# Designing a minibinder against an Imm50 family immunity protein

The target is an Imm50 family immunity protein from Chromobacterium.

Target sequence: MKIQKDIISNVFFLDKIYDGLWDRIWDDGVDLIRLEFSPMSDLLRFVIKVRKEPSAPPKKWVVCNYIHIMFVVQVPRNLKALQNEVISDDCNPIDLVIESSAEGYVSVVMSGGMDVSFSASAISVSEITPG

Starting binder: HSFEGDEEIEVELEEGETVEAYFNGDRNLLILHRTERGVTAALIDDRGTIAIFREFQDLKRALAEEYGASIERLSDDTFRIRARDLRVRRV

Modelled complex:
Amino acid sequence: MKIQKDIISNVFFLDKIYDGLWDRIWDDGVDLIRLEFSPMSDLLRFVIKVRKEPSAPPKKWVVCNYIHIMFVVQVPRNLKALQNEVISDDCNPIDLVIESSAEGYVSVVMSGGMDVSFSASAISVSEITPG
Amino acid sequence: HSFEGDEEIEVELEEGETVEAYFNGDRNLLILHRTERGVTAALIDDRGTIAIFREFQDLKRALAEEYGASIERLSDDTFRIRARDLRVRRV
């Protein structure tokens, strides 16, 4: 799993709840929860569950064992999606890669119960929800 | 704070600063953080959901429509916040 921090916008709040230890956020794995393509607005949204317990959660989070992260993706292109297995709402483990390409665009690849790939001009963190 | 309505506070952020604005009796929290690329903002609701805004107008709309509060951008790094029970701290 390789999730490149410097190409994702608005990561400050996510990084803070894991005490600035970006690479450790992904250690316990992630699940793909939802993927929505909105062609009229040229956006794609996807939600992952992050299994790693936050090390520095906000005080308002009374009990928090995991989080959900919503990413907003701008100008998604070459979207490919294949469901390999029957998946459930709360269990769809993936290997997630978010990195810059040699051409300078954002590349997103998901592998597992569902294979998803696309390129994009930008990606940002939009919501963080306690679990 | 004043009962006649909202309190109003202006904040100016230096690079690397984080400002926390508690309002509505500390039920809600607006966080502003200045990076070298600009100011990023998050709202934390009653359930603890952190909403992060790409566009200032979306933040302004959410505050006005869902929280009974307002924000004005006076410059790239200076904001005027108006809300009930408003208290601001730098982190």

All structures and binding changes here are computed predictions, not laboratory measurements.

## 1. T18V/H33M/T40I

What happens when T18V/H33M/T40I makes three strand positions hydrophobic? Affinity is expected to fall sharply, so the starting design remains the parent. The binder's His33 lies against target Phe12, which Thr18 grazes, while Thr40 hydrogen-bonds to target Asn10 and touches Phe13. The mutant cannot be placed reliably on the target, and no single change can be blamed.

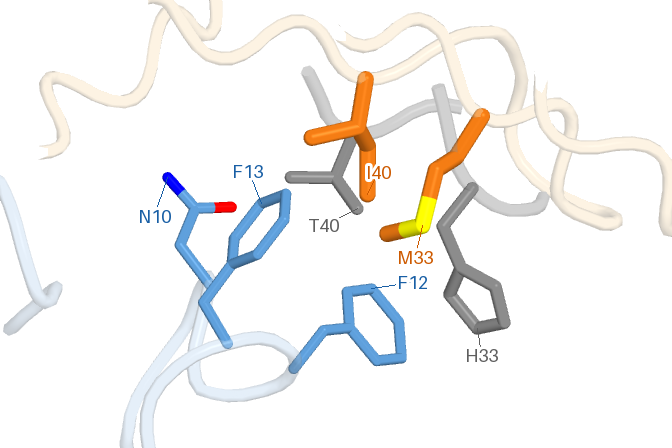
T40I and H33M by target Asn10, Phe12 and Phe13, with old side chains gray, new ones orange and target residues blue. Throughout, dashed lines are the polar contacts of just the one model drawn; the discussion ignores those that don't recur across predictions.

## 2. R89E

Does reversing a charge on strand 8 with R89E matter? Predicted affinity is essentially unchanged, and the parent stays. Neither side chain keeps a steady contact with the target.

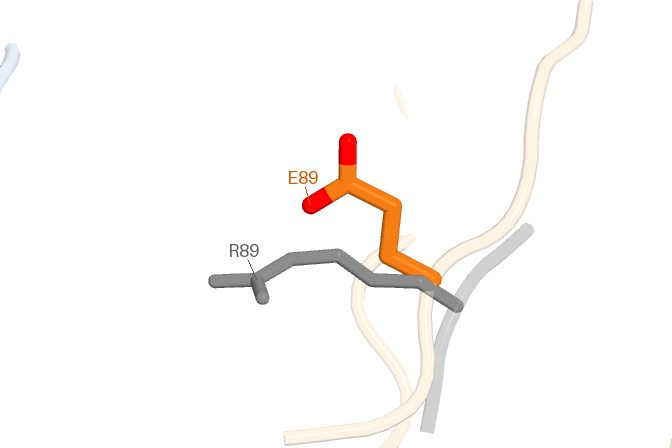
R89E, with no target residue near enough to draw.

## 3. T40E/I50M

How does T40E/I50M, on strands 4 and 5, fare? It is expected to enhance affinity and becomes the parent. Glu40 gives up the hydrogen bond to target Asn10 but stays against Phe13. Met50 keeps the packing and backbone bond with target Ile128 and trades Trp61 for Phe13, while binder Ile44 gains target Pro58. Flexible methionine may fit this hydrophobic patch better, though either change could be responsible.

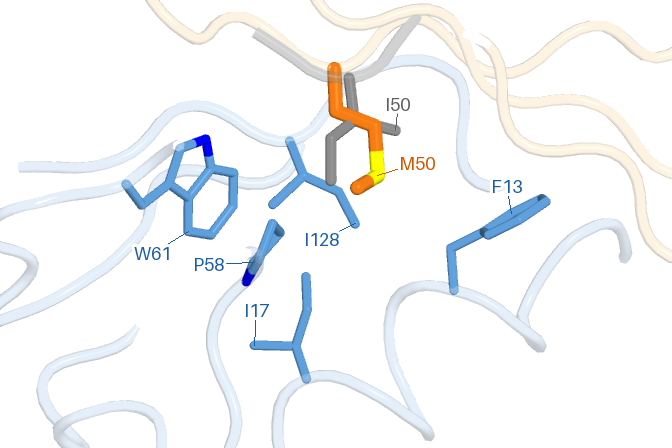
I50M among target Phe13, Ile17, Pro58, Trp61 and Ile128.

## 4. T49V/M50V

Valine favors strands, so what does T49V/M50V do on strand 5? A large reduction in affinity is expected, and the parent stays. Val49 settles against target Glu127, and Val50 touches Phe13, Trp61 and Ile128. Packing shifts nearby: binder Glu40 and Ile52 leave target Phe13 as Ile44 meets it. The shorter side chain at 50 may force a poorer fit, but its effect is not isolated.

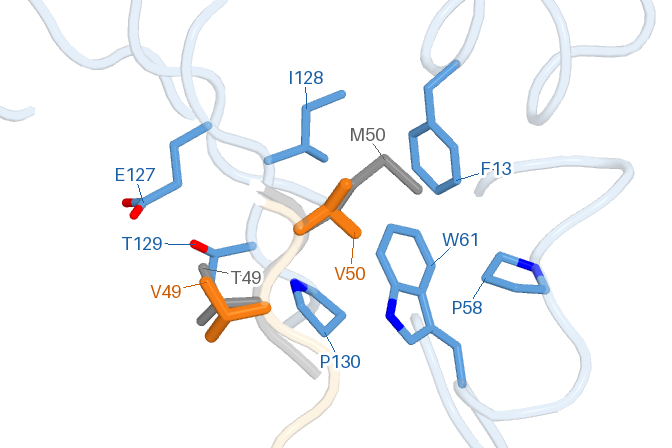
M50V and T49V with target Phe13, Pro58, Trp61 and Glu127 to Pro130.

## 5. R54E

What about reversing a loop charge with R54E? This change is expected to enhance affinity and is carried forward. Arg54 only skims target Asn10, Gln74 and Ser124, whereas Glu54 hydrogen-bonds to Asn10. A carboxylate is a good acceptor for an amide, which plausibly explains the gain. Binder Asp45 also gains a backbone hydrogen bond to target Lys60, and Met50 reaches target Trp61.

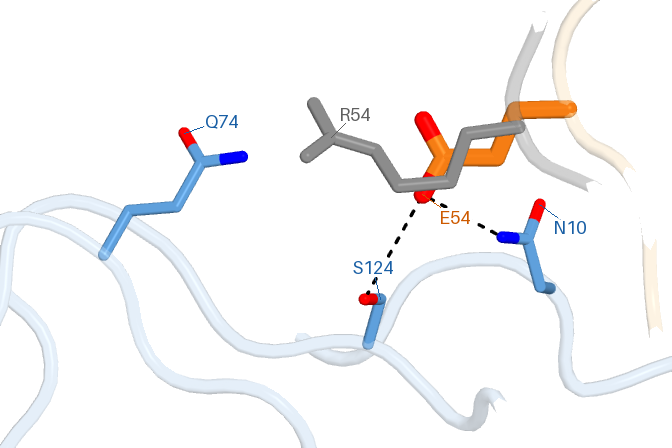
R54E near target Asn10, Gln74 and Ser124.

## 6. R27Y/E40R

Where does R27Y/E40R, on strands 3 and 4, take us? Toward lower predicted affinity, so neither change is kept. Tyr27 preserves the backbone bond to target Lys60, and Arg40 still rests on target Phe13. The contacts do not explain the loss.

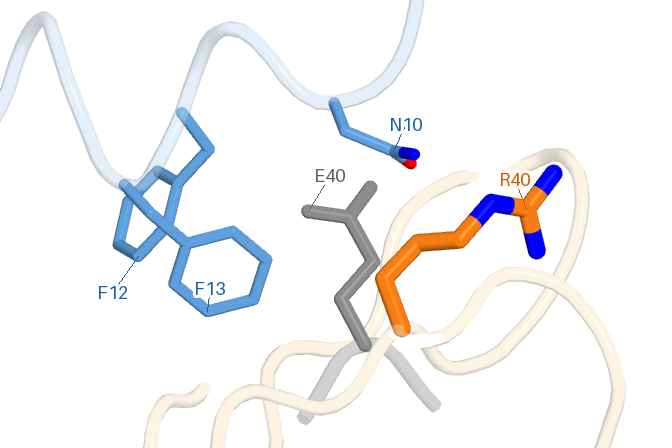
E40R beside target Asn10, Phe12 and Phe13.

## 7. D26H/I31E/I44Y

What follows when D26H/I31E/I44Y alters a loop and two strands? Affinity is expected to hold about level, and the parent stays. His26, like the aspartate, only grazes target Lys60. Glu31 keeps target Phe13 and adds a salt bridge to Lys16, while Tyr44 adds target Trp61. Losses may offset these gains: binder Met50 leaves target Phe13, and binder Ile52 leaves target Ile128.

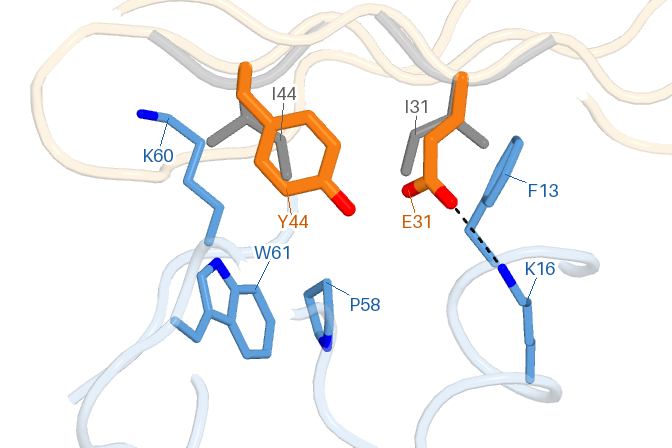
I44Y and I31E with target Phe13, Lys16, Pro58, Lys60 and Trp61.

## 8. N28D/E40R

How does Arg40 behave with a different partner, in N28D/E40R? The mutant is expected to reduce affinity and is set aside. Position 28 still brushes target Lys60 and position 40 still meets Phe13, but binder Met50 loses target Trp61. Both mutants carrying Arg40 fall behind, suggesting that a long, positive side chain suits this site poorly, although it is never tested alone.

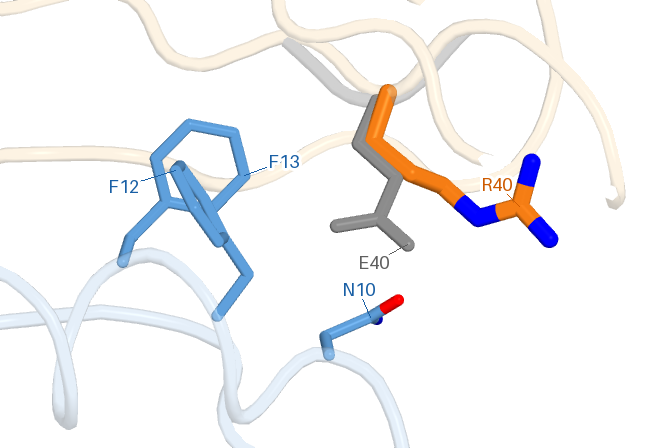
E40R near target Asn10, Phe12 and Phe13.

## 9. A41G

Does removing a methyl group from strand 4 with A41G make a difference? Hardly any in predicted affinity, so Ala41 stays. Alanine and glycine both make only glancing contact with target Phe13, so there is probably little packing to lose.

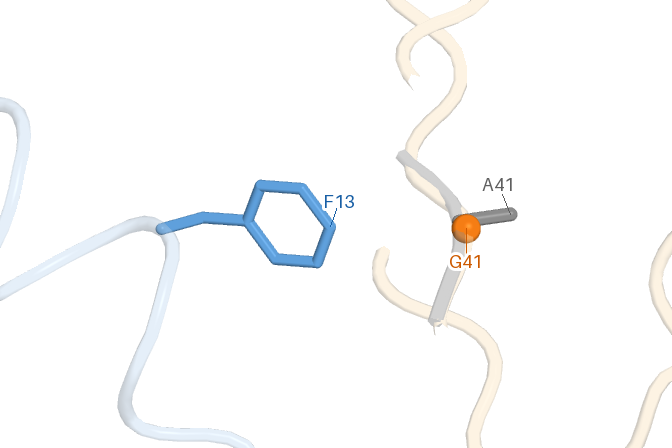
A41G beside target Phe13.

## 10. R27E

And if R27E flips a charge on strand 3? Expected affinity stays much the same, and the parent keeps Arg27. Its hydrogen bond to target Lys60 is a backbone contact that survives the swap, which likely explains the tolerance.

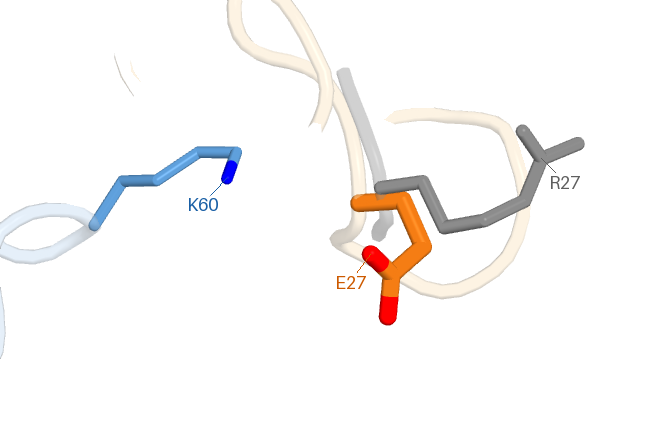
R27E next to target Lys60.

## 11. L29F/D45E/V91I

What comes of enlarging three side chains with L29F/D45E/V91I? It is expected to reduce affinity greatly and is dropped. On strand 4, Glu45 loses the aspartate's backbone bond to target Lys60. Phe29 grazes target Pro58 instead of Lys60, and terminal Ile91 just reaches target Lys16. Binder Met50 also loses target Trp61. Disturbed contact with this target loop may outweigh a new hydrogen bond from binder Thr49 to target Thr129.

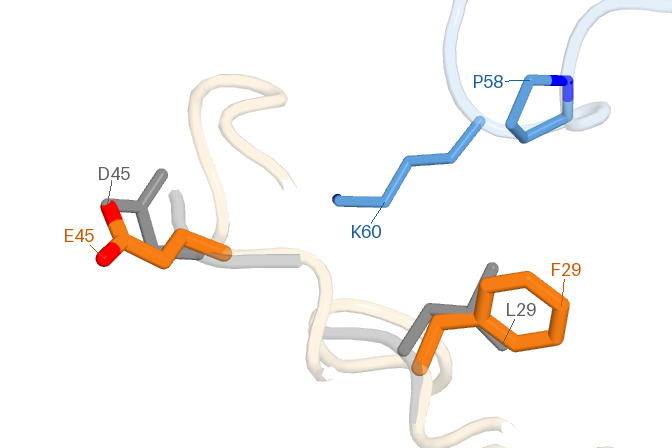
D45E and L29F by target Pro58 and Lys60.

## 12. N28P/H33Q/T49I

Which way does N28P/H33Q/T49I, on strands 3 and 5, move affinity? The prediction is downward, so the parent stands. Gln33 keeps target Phe12 and adds Phe13 and a hydrogen bond to Lys16, while Ile49 leans on target Glu127. However, Pro28 loses touch with target Lys60, binder Asp45 loses its bond there, and Ile52 leaves target Val125. Proline lacks a backbone NH and may distort the strand.

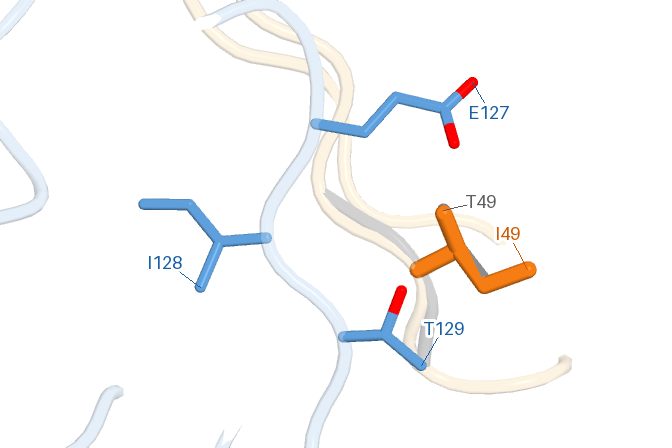
T49I alongside target Glu127, Ile128 and Thr129.

## 13. V91Q

What does a polar C-terminal residue, V91Q, do? No real shift in affinity is expected, and Val91 stays. Neither valine nor glutamine engages the target consistently.

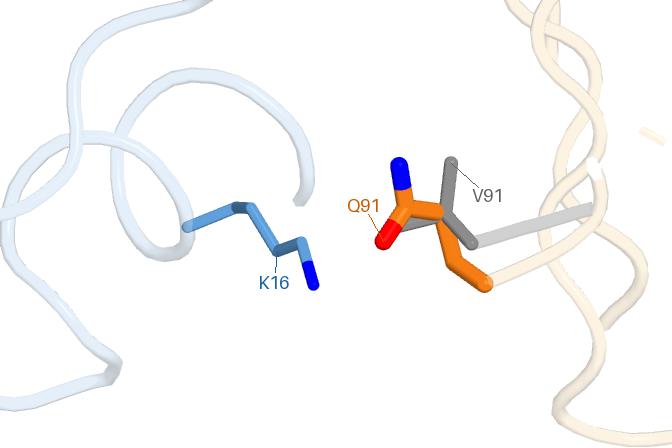
V91Q with target Lys16.

## 14. Y22S/A42D/M50F

How does the binder respond to Y22S/A42D/M50F, spread over three strands? Predicted affinity drops steeply, and the mutant is discarded. In the parent, Tyr22 skims target Lys59, Ala42 sits against Phe13, and Met50 touches Phe13, Trp61 and Ile128. No dependable complex emerges for the mutant, but a charge against an aromatic ring, or a rigid ring replacing methionine, could spoil that packing.

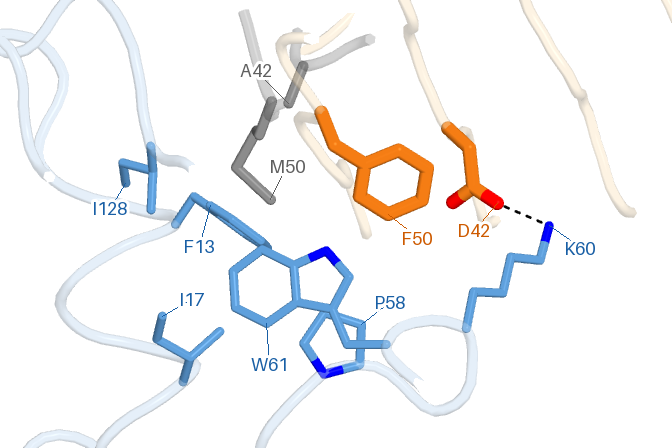
M50F and A42D among target Phe13, Ile17, Pro58, Lys60, Trp61 and Ile128.

## 15. E40S/I44T/M50R

What about E40S/I44T/M50R on strands 4 and 5? These changes are expected to reduce affinity severely, and none is kept. The parent's Glu40 rests on target Phe13, Ile44 on Pro58 and Lys60, and Met50 in the hydrophobic patch. The mutant's placement is uncertain, so we can only infer that burying arginine or shrinking Ile44 is costly.

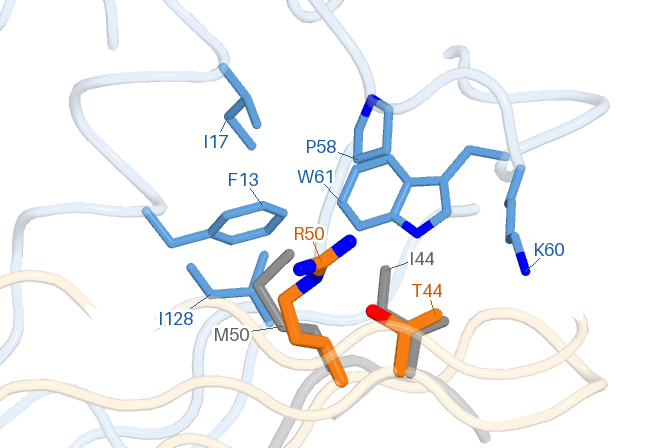
M50R and I44T among target Phe13, Ile17, Pro58, Lys60, Trp61 and Ile128.

## 16. R27M

Suppose R27M removes a charge from strand 3: what then? Affinity is expected to be about the same, and the parent stays. As with tyrosine and glutamate, the backbone bond to target Lys60 persists, so the side chain seems to matter little.

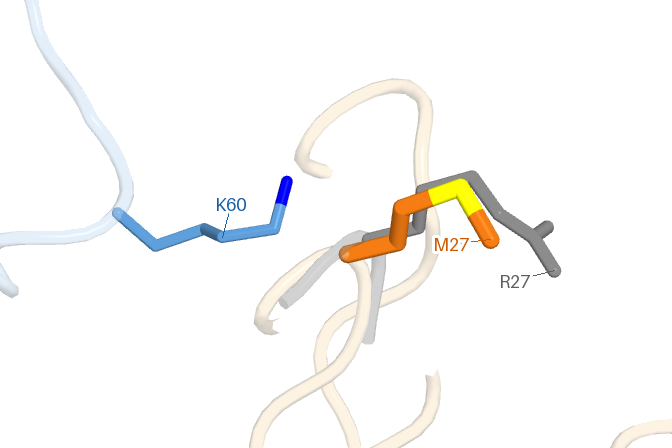
R27M next to target Lys60.

## 17. A41Q/A42E/R89Q

What results from A41Q/A42E/R89Q on strands 4 and 8? A heavy loss of affinity is expected, so the parent is retained. Its Ala41 grazes target Phe13, Ala42 presses against that ring, and Arg89 lies near the like-charged target Lys59. The mutant has no trustworthy bound structure. Both mutants with an acid at 42 fare badly, hinting that the site prefers a small nonpolar residue, though neither isolates it.

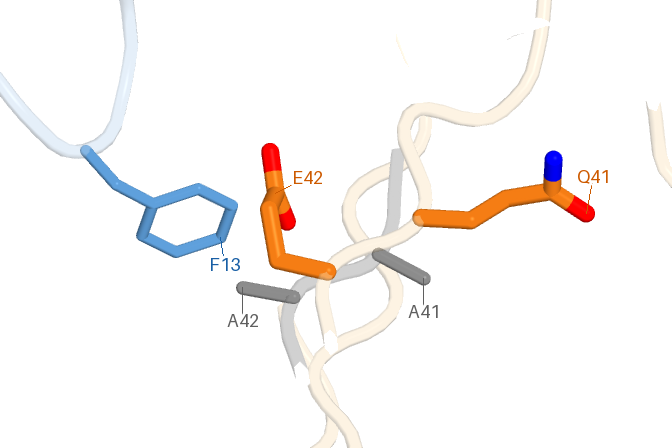
A42E and A41Q beside target Phe13.

## 18. L29F

What does L29F, on strand 3, do alone? It is expected to reduce affinity, so Leu29 stays. Phenylalanine lies against target Lys60, which leucine only brushes, and that closer contact does not explain the loss. The change may account for part of the larger drop in mutant 11.

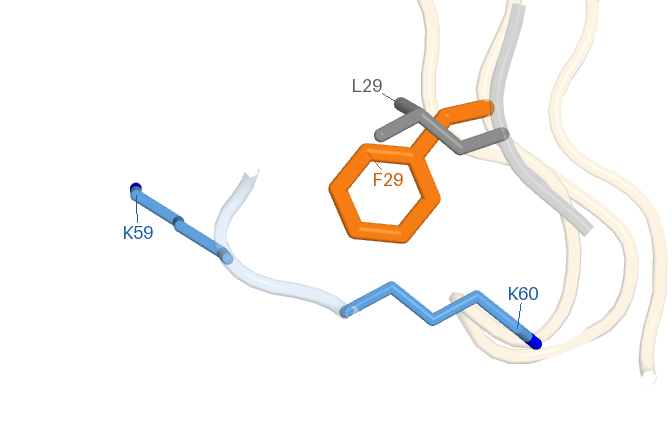
L29F by target Lys59 and Lys60.

## 19. E20D/A51R/R89E

How does rearranging charges with E20D/A51R/R89E play out? The mutant is expected to enhance affinity and becomes the parent. Position 20 stays clear of the target. On strand 5, Arg51 lies against target Glu127, which alanine scarcely reaches, and Glu89 replaces a positive charge near target Lys59. Binder Asp45 loses its backbone bond to target Lys60. Better charge matching is plausible, but the credit cannot be divided, and R89E alone makes little difference in the starting design.

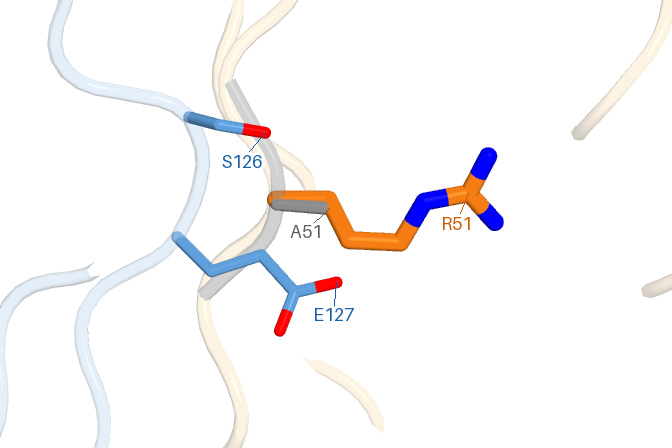
A51R alongside target Ser126 and Glu127.

## What the target wants

The best design is mutant 19, which carries E20D/T40E/I50M/A51R/R54E/R89E and is expected to bind far better than the starting binder.

Its sequence: HSFEGDEEIEVELEEGETVDAYFNGDRNLLILHRTERGVEAALIDDRGTMRIFEEFQDLKRALAEEYGASIERLSDDTFRIRARDLRVERV

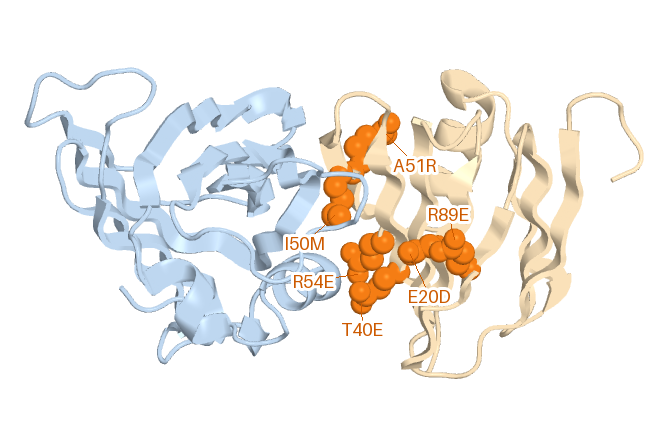
The final complex, with the target pale blue, the binder pale orange and side chains that differ from the start as orange spheres.

The predictions favor a binder whose strand 5 pairs with the target, with backbone bonds from positions 50 and 52 to target Ile128 and Ser126. Flexible, hydrophobic Met50 suits the patch of target Phe13, Trp61 and Ile128. The binder's Ile31, Glu40, small Ala42 and Ile52 also cover Phe13, while His33 meets target Phe12. Aliphatic Leu29 and Ile44, with backbone bonds from positions 27 and 48, hold the target loop from Pro58 to Trp61.

At the rim, the predictions favor Glu54 beside target Asn10 and, less certainly, Arg51 beside target Glu127. Binder positions 27 and 91 tolerate the single changes tried. Phenylalanine at 29 is disfavored. So, on the evidence of combined changes only, are arginine at 40, acids at 42, and valine, phenylalanine or arginine at 50.